# An antibody against the helical face of an archaeal DUF357 protein

How does an antibody recognize a surface that is oily in one place and densely charged right next door? Our target, an archaeal DUF357 domain-containing protein, presents helices on which tyrosines lie among acidic and basic side chains. Covering the rings can release ordered water, but any charge buried along the way needs a partner.

The target sequence is: MLKELVSKYVQTTERVLSDIHITKGSILVDVEKTQGVIEMAQRYLEDAKYYQKRNKLETSLASVAYCEGLLDALRLLGIVEFSW

We start from this antibody Fv: VH: EVKLVESGGGLVQPGGSLTLSCATSGFTFSDYYMYWVRQTPEKRLEWVAYIAKSLNVQYYSDAVKGRFTISRDNAKNTLFLQMSRLKSEDTAVYYCARDLYRAMDYWGQGTSVTVSS VL: DVVMTQTPLSLPVSLGDQASISCRSSQSLNLVPGINNLHWYLQKPGQSPKLLIYKVDDRASGVPDRFSGSGSGTDFTLKISRVEAEDLGVYFCSQETHWMRTTFGGGTKLEIK

Predicted structure:
């Protein structure tokens, strides 16, 4: 169950990385899109708390890691500022 | 008891405006994300708008963006939908709904909006 | 947008029958491992929708255990083990995975044969 789920995500991610390509050189990122990513992170953080409360710690950890990934991607691109 | 009561619906001409209200009680309103969802005459459910619990962050479906404004008054426990430049496609029963982990656990009874010449 | 397809459109049953309703999404809802934000609602005649099941298989408060949900990724099922008269109405699935953009299935009408 968990082992199969991890395998599925690893394989999916490997496929994505092998096929990914950059489509544009430069883009403008408006505040509304940035707020959307932050809100998505907030909602998946709330999901992590939901699963933590139900002692589904693997799912909880995956959800908070997703949140951290979204926020860190914005930070690395210089779109938002914060420190960990 | 959680309660949501929509009001402000009616008959309007195309291009007209309406403001819908959703009076809430039985919960701490400011702690919750809120939705507007509409049900068309064909009985399809369509998400209309979403408002976050903090900082008044709002999102809209493509069908209404630029024409509708969702807002909230946390002191009065009231959610609003300001509708402008109404089209016949906006004819529906409009519900407000409370968030539960991305689902909508309580819905009001709905208020009817008809956009017709 | 993620398109939600429900089958069947109409499901005639006798009271006491088992019923099964399908909801399929155009994209996987399993963005985060172990999380599928797929929900079920029942709209009884003349009423607003009511939440039945959220996050695939968690029953809302007051929902009897004859209702169960299952599935992951793109394929989800609502099951009613023994249909009662109060279960009649239209069932909708919904999802919210990306960009706070909820989409609903077209509905399945559960009705008496």
């Amino acid at each position: 169950m968990l082992k199969e789920l991890v395998s599925k995500y690893v394989q999916t991610t490997e496929r994505v990385l092998s096929d990914i390509h950059i489509t544009k050189g430069s883009i403008l990122v408006d505040v509304e899109k940035t707020q959307g990513v932050i809100e998505m992170a907030q909602r998946y953080l709330e999901d992590a708390k939901y699963y933590q409360k139900r002692n589904k710690l693997e799912t909880s950890l995956a959800s908070v890691a997703y949140c951290e990934g979204l926020l860190d991607a914005l930070r690395l691109l210089g779109i938002v500022e914060f420190s960990w | 008891e959680v309660k949501l009561v929509e009001s402000g619906g009616g008959l309007v001409q195309p291009g007209g405006s309406l403001t819908l209200s959703c009076a809430t009680s039985g919960f701490t309103f400011s702690d919750y994300y809120m939705y507007w969802v509409r049900q068309t005459p064909e009985k399809r459910l369509e998400w209309v708008a979403y408002i976050a619990k903090s900082l008044n962050v709002q999102y809209y479906s493509d069908a209404v963006k630029g024409r509708f404004t969702i807002s909230r008054d946390n002191a009065k426990n009231t959610l609003f939908l300001q509708m402008s430049r109404l089209k016949s496609e906006d004819t529906a029963v409009y519900y407000c709904a409370r968030d539960l982990y991305r689902a909508m656990d309580y819905w009001g009874q709905g208020t009817s909006v008809t956009v017709s010449s | 947008d993620v398109v939600m397809t429900q089958t069947p459109l109409s499901l005639p049953v006798s009271l006491g029958d088992q019923a099964s309703i399908s909801c399929r999404s155009s994209q996987s809802l399993n963005l985060v491992p172990g999380i599928n934000n797929l929900h079920w609602y029942l709209q009884k005649p003349g009423q607003s929708p009511k939440l039945l099941i959220y996050k695939v298989d968690d029953r809302a408060s007051g929902v009897p255990d004859r209702f169960s949900g299952s599935g992951s990724g793109t394929d989800f099922t609502l099951k009613i083990s023994r249909v009662e008269a109060e279960d009649l109405g239209v069932y909708f699935c919904s999802q919210e995975t990306h960009w706070m953009r909820t989409t609903f299935g077209g509905g399945t009408k559960l009705e008496i044969k």

Antibody residues carry HC or LC, for heavy or light chain, and all others belong to the target. Numbering runs sequentially along each chain, not by an antibody scheme. Every structure and binding effect here is predicted by computation, and none is measured.

At the outset, the heavy chain faces Glu39, Arg43 and Glu46, while CDR-L1 lies across Tyr9, Tyr44, Ala62 and Tyr66. Both chains reach Asp47 and Tyr50. Each variant is built on the current lead, our best design so far, and compared with it.

## The light-chain loops

We begin with LC Asn37Lys and LC Met100Thr, which together rank worse. LC Asn37 donates a hydrogen bond to Asp47; the lysine, despite its charge, forms no salt bridge there and only grazes Tyr44. The threonine gives up methionine's contact with Gly36, Glu39 and Met40. A poor fit for the long lysine is plausible, though the effects cannot be separated.

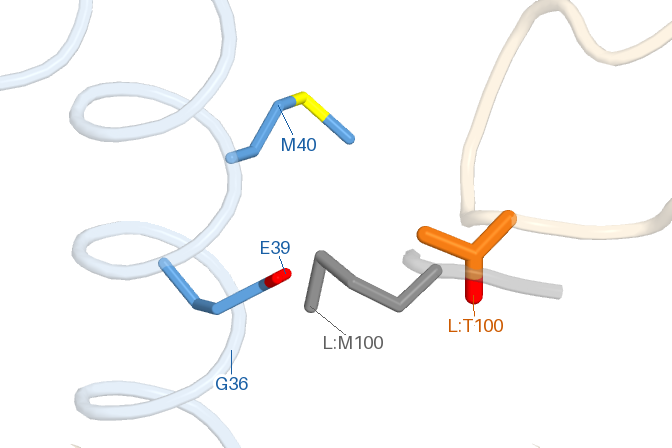
LC Met100Thr near Gly36, Glu39 and Met40, with the old side chain in gray, the new one in orange and target residues in blue. Throughout, dashed lines are the polar contacts of just the one model drawn; the text counts only contacts that most of the models share.

Next, LC Val32Asp with LC Trp99Arg is predicted to be strongly deleterious. The valine normally nestles among Tyr44, Ala62, Ser63 and Tyr66, and the tryptophan covers Gly36 and Val37. The variant cannot be placed reliably, so its contacts are unknown, but putting charges on two largely nonpolar patches is probably costly.

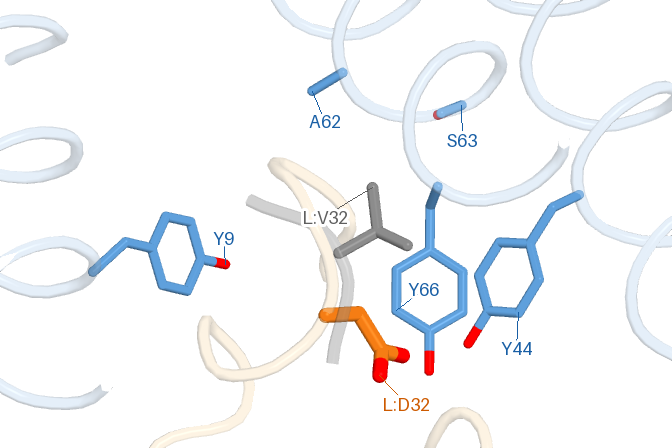
LC Val32Asp with Tyr9, Tyr44, Ala62, Ser63 and Tyr66.

Combining LC Asn30Lys with LC Asp58Gly ranks worse. LC Asn30 hydrogen-bonds to Tyr9 through both backbone and side chain, whereas lysine merely leans on the ring. In CDR-L2, glycine removes the hydrogen bond to Tyr50. Either lost polar link could explain the decline.

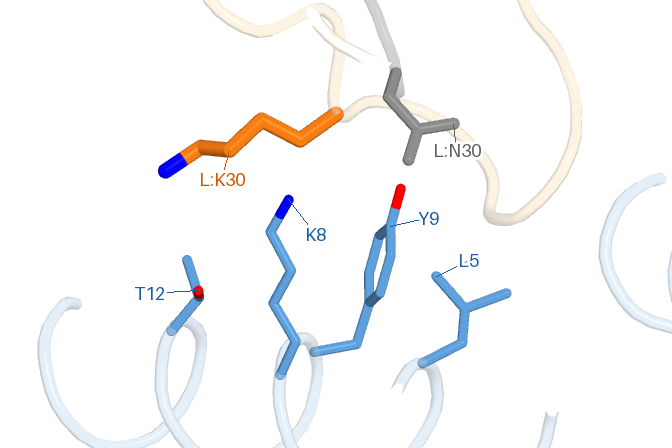
LC Asn30Lys beside Leu5, Lys8, Tyr9 and Thr12.

The conservative pair LC Val32Ile and LC Asp58Glu is predicted to be neutral. Isoleucine keeps valine's neighbors, and the longer glutamate exchanges the Tyr50 hydrogen bond for a salt bridge with Arg54. Both sites seem to allow an extra carbon, and we keep the starting design.

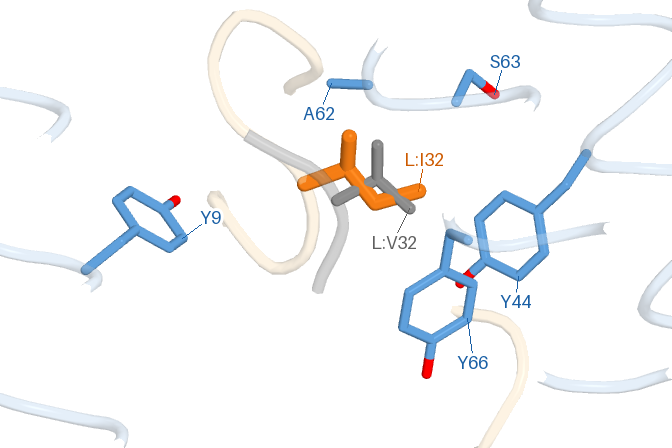
LC Val32Ile among Tyr44, Ala62, Ser63 and Tyr66.

## The tyrosine contacts and their neighbors

With HC Tyr101Ile and LC Pro33Thr, the design ranks worse. Isoleucine in CDR-H3 still touches Tyr50, but without a flat ring. The threonine leaves proline's contacts with Leu5 and Tyr9 for Tyr44 and Tyr66, while LC Val32 loses Tyr44. Removing the rigid proline may unsettle CDR-L1.

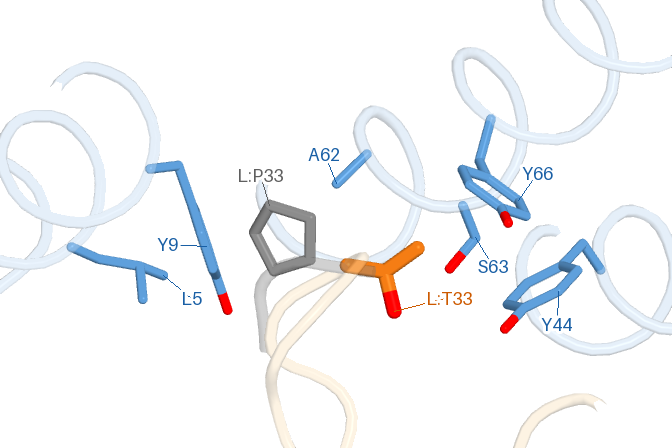
LC Pro33Thr with Leu5, Tyr9, Tyr44, Ala62 and Tyr66.

A triple variant, HC Tyr59Leu, HC Arg102Tyr and LC Val32Ile, is predicted to be deleterious. Leucine loses the hydrogen bonds to the backbone of Gln35 and Gly36. HC Tyr102 bonds to the Arg43 backbone but cannot replace arginine's salt bridge with Asp47. LC Ile32 keeps its contacts and was tolerated earlier, so suspicion falls on the heavy chain.

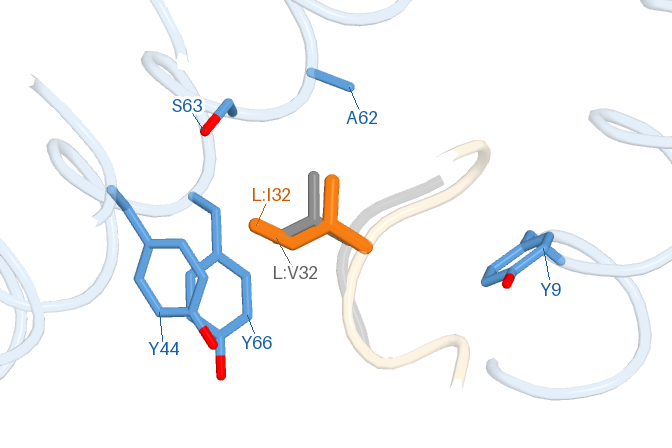
LC Val32Ile facing Tyr44, Ala62, Ser63 and Tyr66.

What about HC Tyr101Phe with LC Asp58Asn? The prediction is neutral. Phenylalanine still rests against Tyr50, and asparagine still hydrogen-bonds to it. In this setting, neither the hydroxyl nor the negative charge appears necessary, and the current lead stays.

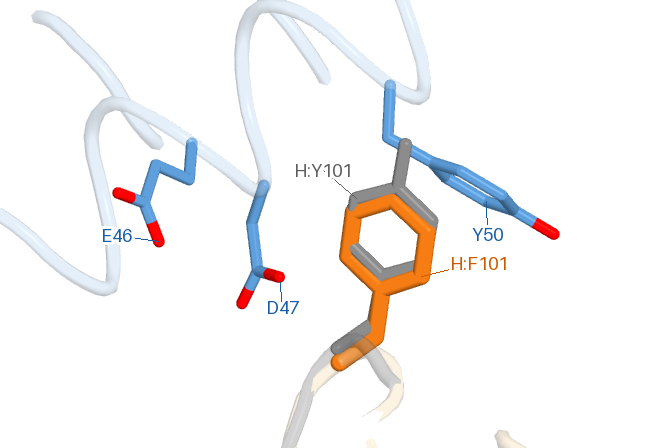
HC Tyr101Phe near Glu46, Asp47 and Tyr50.

HC Tyr33Met plus LC Asn30Tyr ranks worse. Methionine in CDR-H1 stays against Arg43 but has no hydroxyl to offer Glu46. The new LC tyrosine touches Leu5 and Tyr9, yet the hydrogen bonds to Tyr9 disappear. Nonpolar contact seems a poor substitute for those polar links.

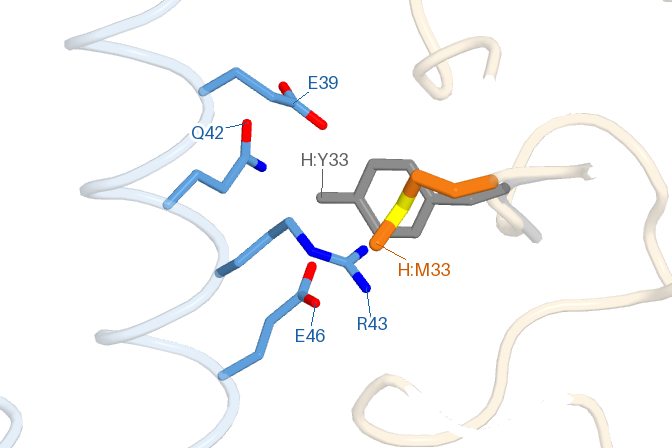
HC Tyr33Met with Glu39, Gln42, Arg43 and Glu46.

Changing adjacent residues, LC Leu31Phe and LC Val32Pro, leaves the ranking about the same. Phenylalanine keeps Tyr66 but loses Tyr44, while proline keeps both rings and lets go of Ala62 and Ser63. This patch apparently accepts several nonpolar shapes. Neither mutation is retained.

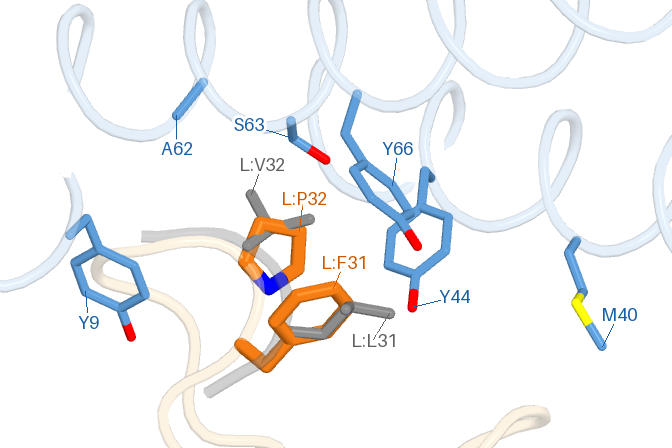
LC Leu31Phe and LC Val32Pro near Tyr9, Met40, Tyr44, Ala62 and Tyr66.

For HC Ala52Ser with LC Met100Asp, the predicted effect is also neutral. Serine turns a glancing contact with Glu39 into a hydrogen bond. Aspartate abandons methionine's contacts, while LC Trp99 picks up Met40. Either these changes offset each other or the methionine contributes little; the current lead stands.

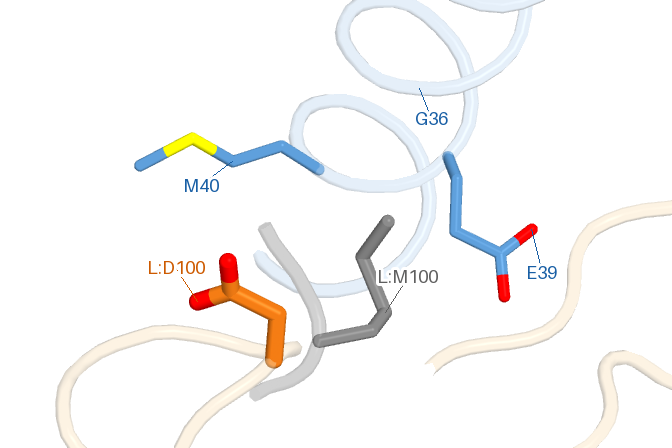
LC Met100Asp beside Gly36, Glu39 and Met40.

## Around Glu46, Asp47 and Tyr50

Now take HC Tyr33His with LC Ile35Asn, a pair predicted to be beneficial. Histidine preserves the hydrogen bond to Glu46 with a smaller ring. LC Ile35 offers only nonpolar contact to Tyr44, Tyr51 and Thr59, whereas asparagine hydrogen-bonds to Asp47, Tyr51 and Ser63. An amide can both donate and accept, which may suit this cluster, though neither mutation is tested alone. This variant becomes the current lead.

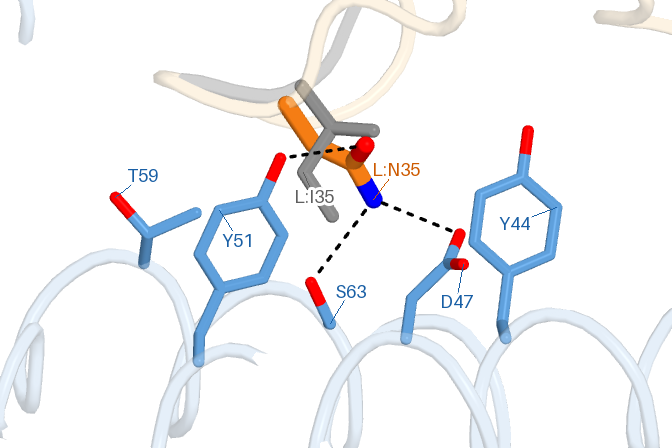
LC Ile35Asn with Tyr44, Asp47, Tyr51, Thr59 and Ser63.

Adding HC Tyr101His and LC Leu31Pro ranks better again. Histidine keeps a ring against Tyr50. Proline touches Tyr44 and Tyr66, where leucine had come to reach only Tyr66, and it may also stiffen the loop. Elsewhere, HC Arg102 gains a hydrogen bond to the Arg43 backbone, while LC Glu96 loses its salt bridge to that residue. We carry both mutations forward.

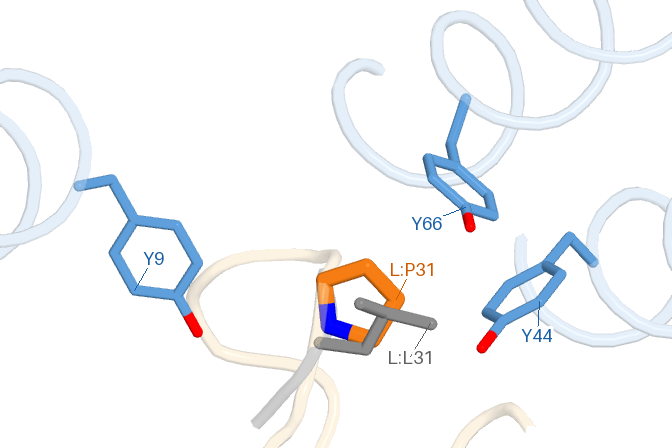
LC Leu31Pro near Tyr9, Tyr44 and Tyr66.

LC Asn30Trp together with LC Asn37Tyr ranks far worse. Tryptophan lies against Tyr9, but the backbone hydrogen bond is gone. Tyrosine contacts Tyr44 and hydrogen-bonds to Asp47, which the asparagine now only brushes. Meanwhile, HC His33 loses its bond to Glu46, suggesting that the bulky rings shift the wider interface.

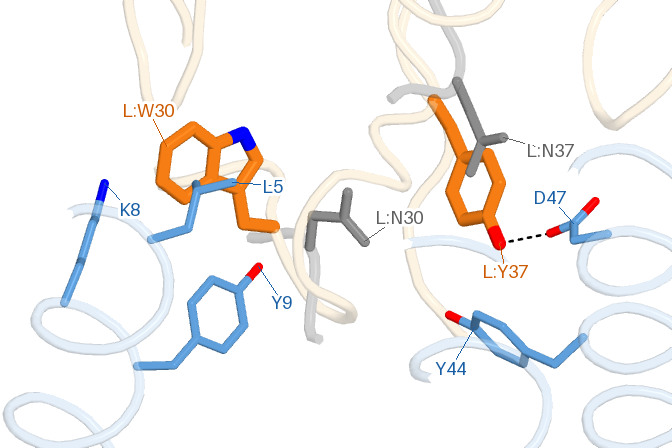
LC Asn30Trp and LC Asn37Tyr with Leu5, Lys8, Tyr9, Tyr44 and Asp47.

Swapping acids for amides, HC Asp99Asn and LC Asp58Asn, is predicted to be strongly deleterious. At HC position 99, the salt bridge to Arg43 becomes just a hydrogen bond. LC Asn58 keeps Tyr50 but loses the salt bridge that aspartate now makes with Arg54. Its earlier tolerance points toward HC Asp99, but the Arg54 bridge was absent then, so both charges may matter.

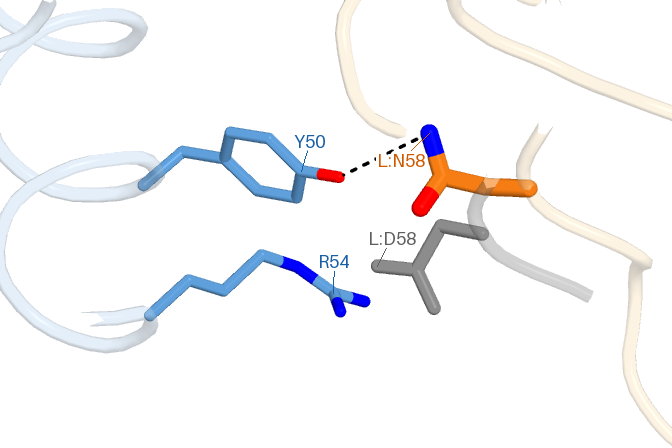
LC Asp58Asn with Tyr50 and Arg54.

## CDR-H1, CDR-L1 and their surroundings

The variant carrying HC His33Ser and LC Val32Gly ranks far worse. Histidine hydrogen-bonds to Arg43 and Glu46 in the current lead, and serine reaches neither, only skimming Glu39. Glycine vacates valine's place among Tyr44, Ala62, Ser63 and Tyr66. Both replacements are probably too small for their sites.

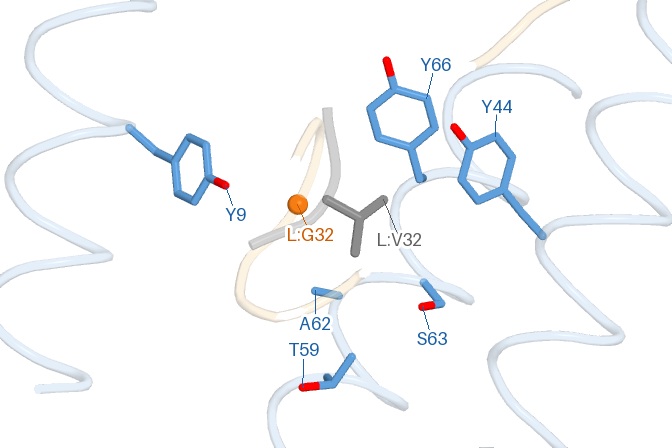
LC Val32Gly with Tyr9, Tyr44, Ala62, Ser63 and Tyr66.

Together, HC His33Arg, HC Asp105Gly and LC His98Glu are predicted to be beneficial. Arginine forms salt bridges with Glu39 and Glu46 and hydrogen-bonds to Gln42, which may outweigh sitting near the positive Arg43. HC position 105 makes no lasting contact before or after, and LC position 98 loses only a faint touch on Met40. The arginine offers the visible explanation, but indirect effects of the others remain possible. All three enter the current lead.

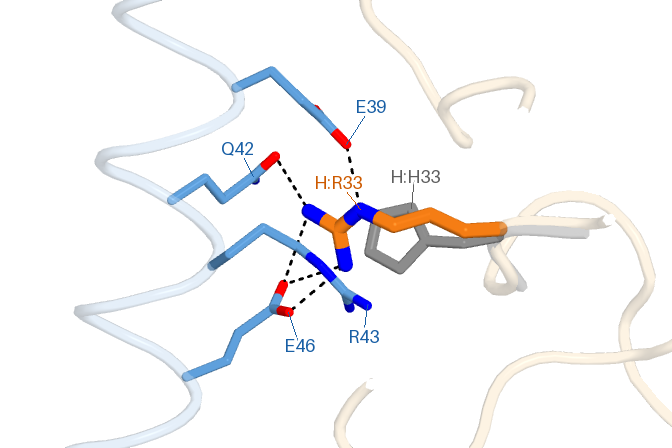
HC His33Arg among Glu39, Gln42, Arg43 and Glu46.

HC Arg33Tyr with LC Asn35Glu ranks about level, so the current lead is unchanged. Tyrosine gives up the salt bridges but hydrogen-bonds to Glu46 and lies against Arg43. Glutamate loses asparagine's hydrogen bonds and brings a like charge close to Asp47. The contacts do not explain why this costs so little, and they caution us against crediting the arginine alone.

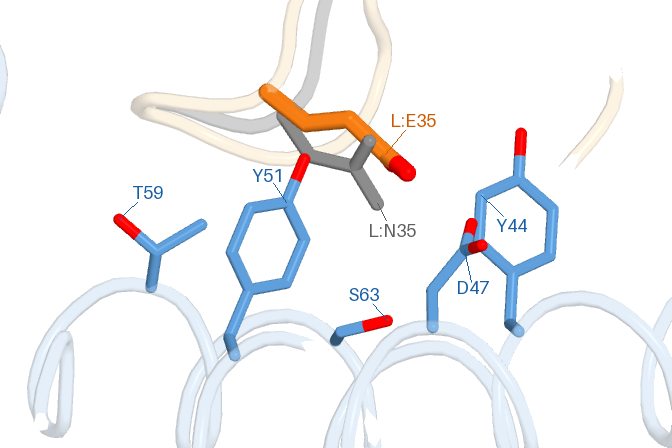
LC Asn35Glu with Tyr44, Asp47, Tyr51, Thr59 and Ser63.

The combination of HC Ser54Lys, HC Tyr59Phe and LC Asn35Asp is predicted to be neutral. Lysine loses serine's slight contact with Gln42, and HC position 59 by now only grazes the target with either ring. Aspartate keeps the hydrogen bond to Tyr51 but loses those to Ser63 and Asp47, whose charge it shares. Again, an acid is tolerated here without an evident gain, and we adopt none of these mutations.

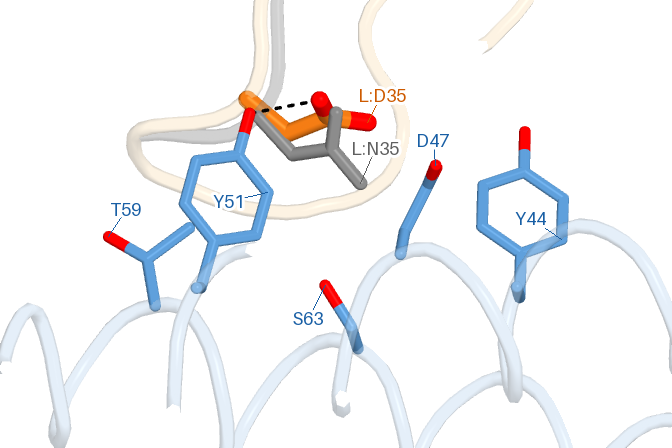
LC Asn35Asp near Tyr44, Asp47, Tyr51, Thr59 and Ser63.

## The interface as a whole

The best design overall carries HC Tyr33Arg, HC Tyr101His, HC Asp105Gly, LC Leu31Pro, LC Ile35Asn and LC His98Glu. It ranks far better than the start, and its interface is predicted with confidence.

Its sequence is: VH: EVKLVESGGGLVQPGGSLTLSCATSGFTFSDYRMYWVRQTPEKRLEWVAYIAKSLNVQYYSDAVKGRFTISRDNAKNTLFLQMSRLKSEDTAVYYCARDLHRAMGYWGQGTSVTVSS VL: DVVMTQTPLSLPVSLGDQASISCRSSQSLNPVPGNNNLHWYLQKPGQSPKLLIYKVDDRASGVPDRFSGSGSGTDFTLKISRVEAEDLGVYFCSQETEWMRTTFGGGTKLEIK

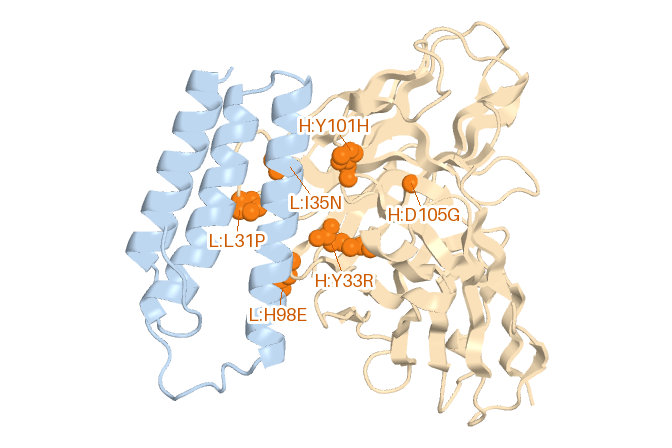
The whole final complex, with the target in pale blue, the antibody in pale orange and side chains that differ from the start as orange spheres.

So what does this target want? Since mutations always come in groups, our conclusions about single positions are inferences. On the charged stretch, the predictions favor complementary partners: an acid at HC position 99 for Arg43, arginine at HC position 102 for Asp47, and a donor at HC position 33 long enough to reach Glu46, such as arginine, histidine or tyrosine. Tyr50 is best met by a ring at HC position 101 and a polar residue at LC position 58, preferably an acid that can also reach Arg54.

In CDR-L1, the predictions favor nonpolar side chains at LC positions 31 and 32 against Tyr44 and Tyr66, with LC Pro33 beside Leu5 and Tyr9. LC position 35 suits a polar residue beside Tyr51, with asparagine also engaging Asp47 and Ser63. LC Trp99 covers the patch at Gly36 and Val37.

The changes to avoid are those seen in lower-ranking variants: larger residues replacing LC Asn30 or LC Asn37, charge at LC position 32 or 99, glycine at LC position 32, and side chains that forfeit the polar links to Arg43, Glu46 and Asp47 from the heavy chain.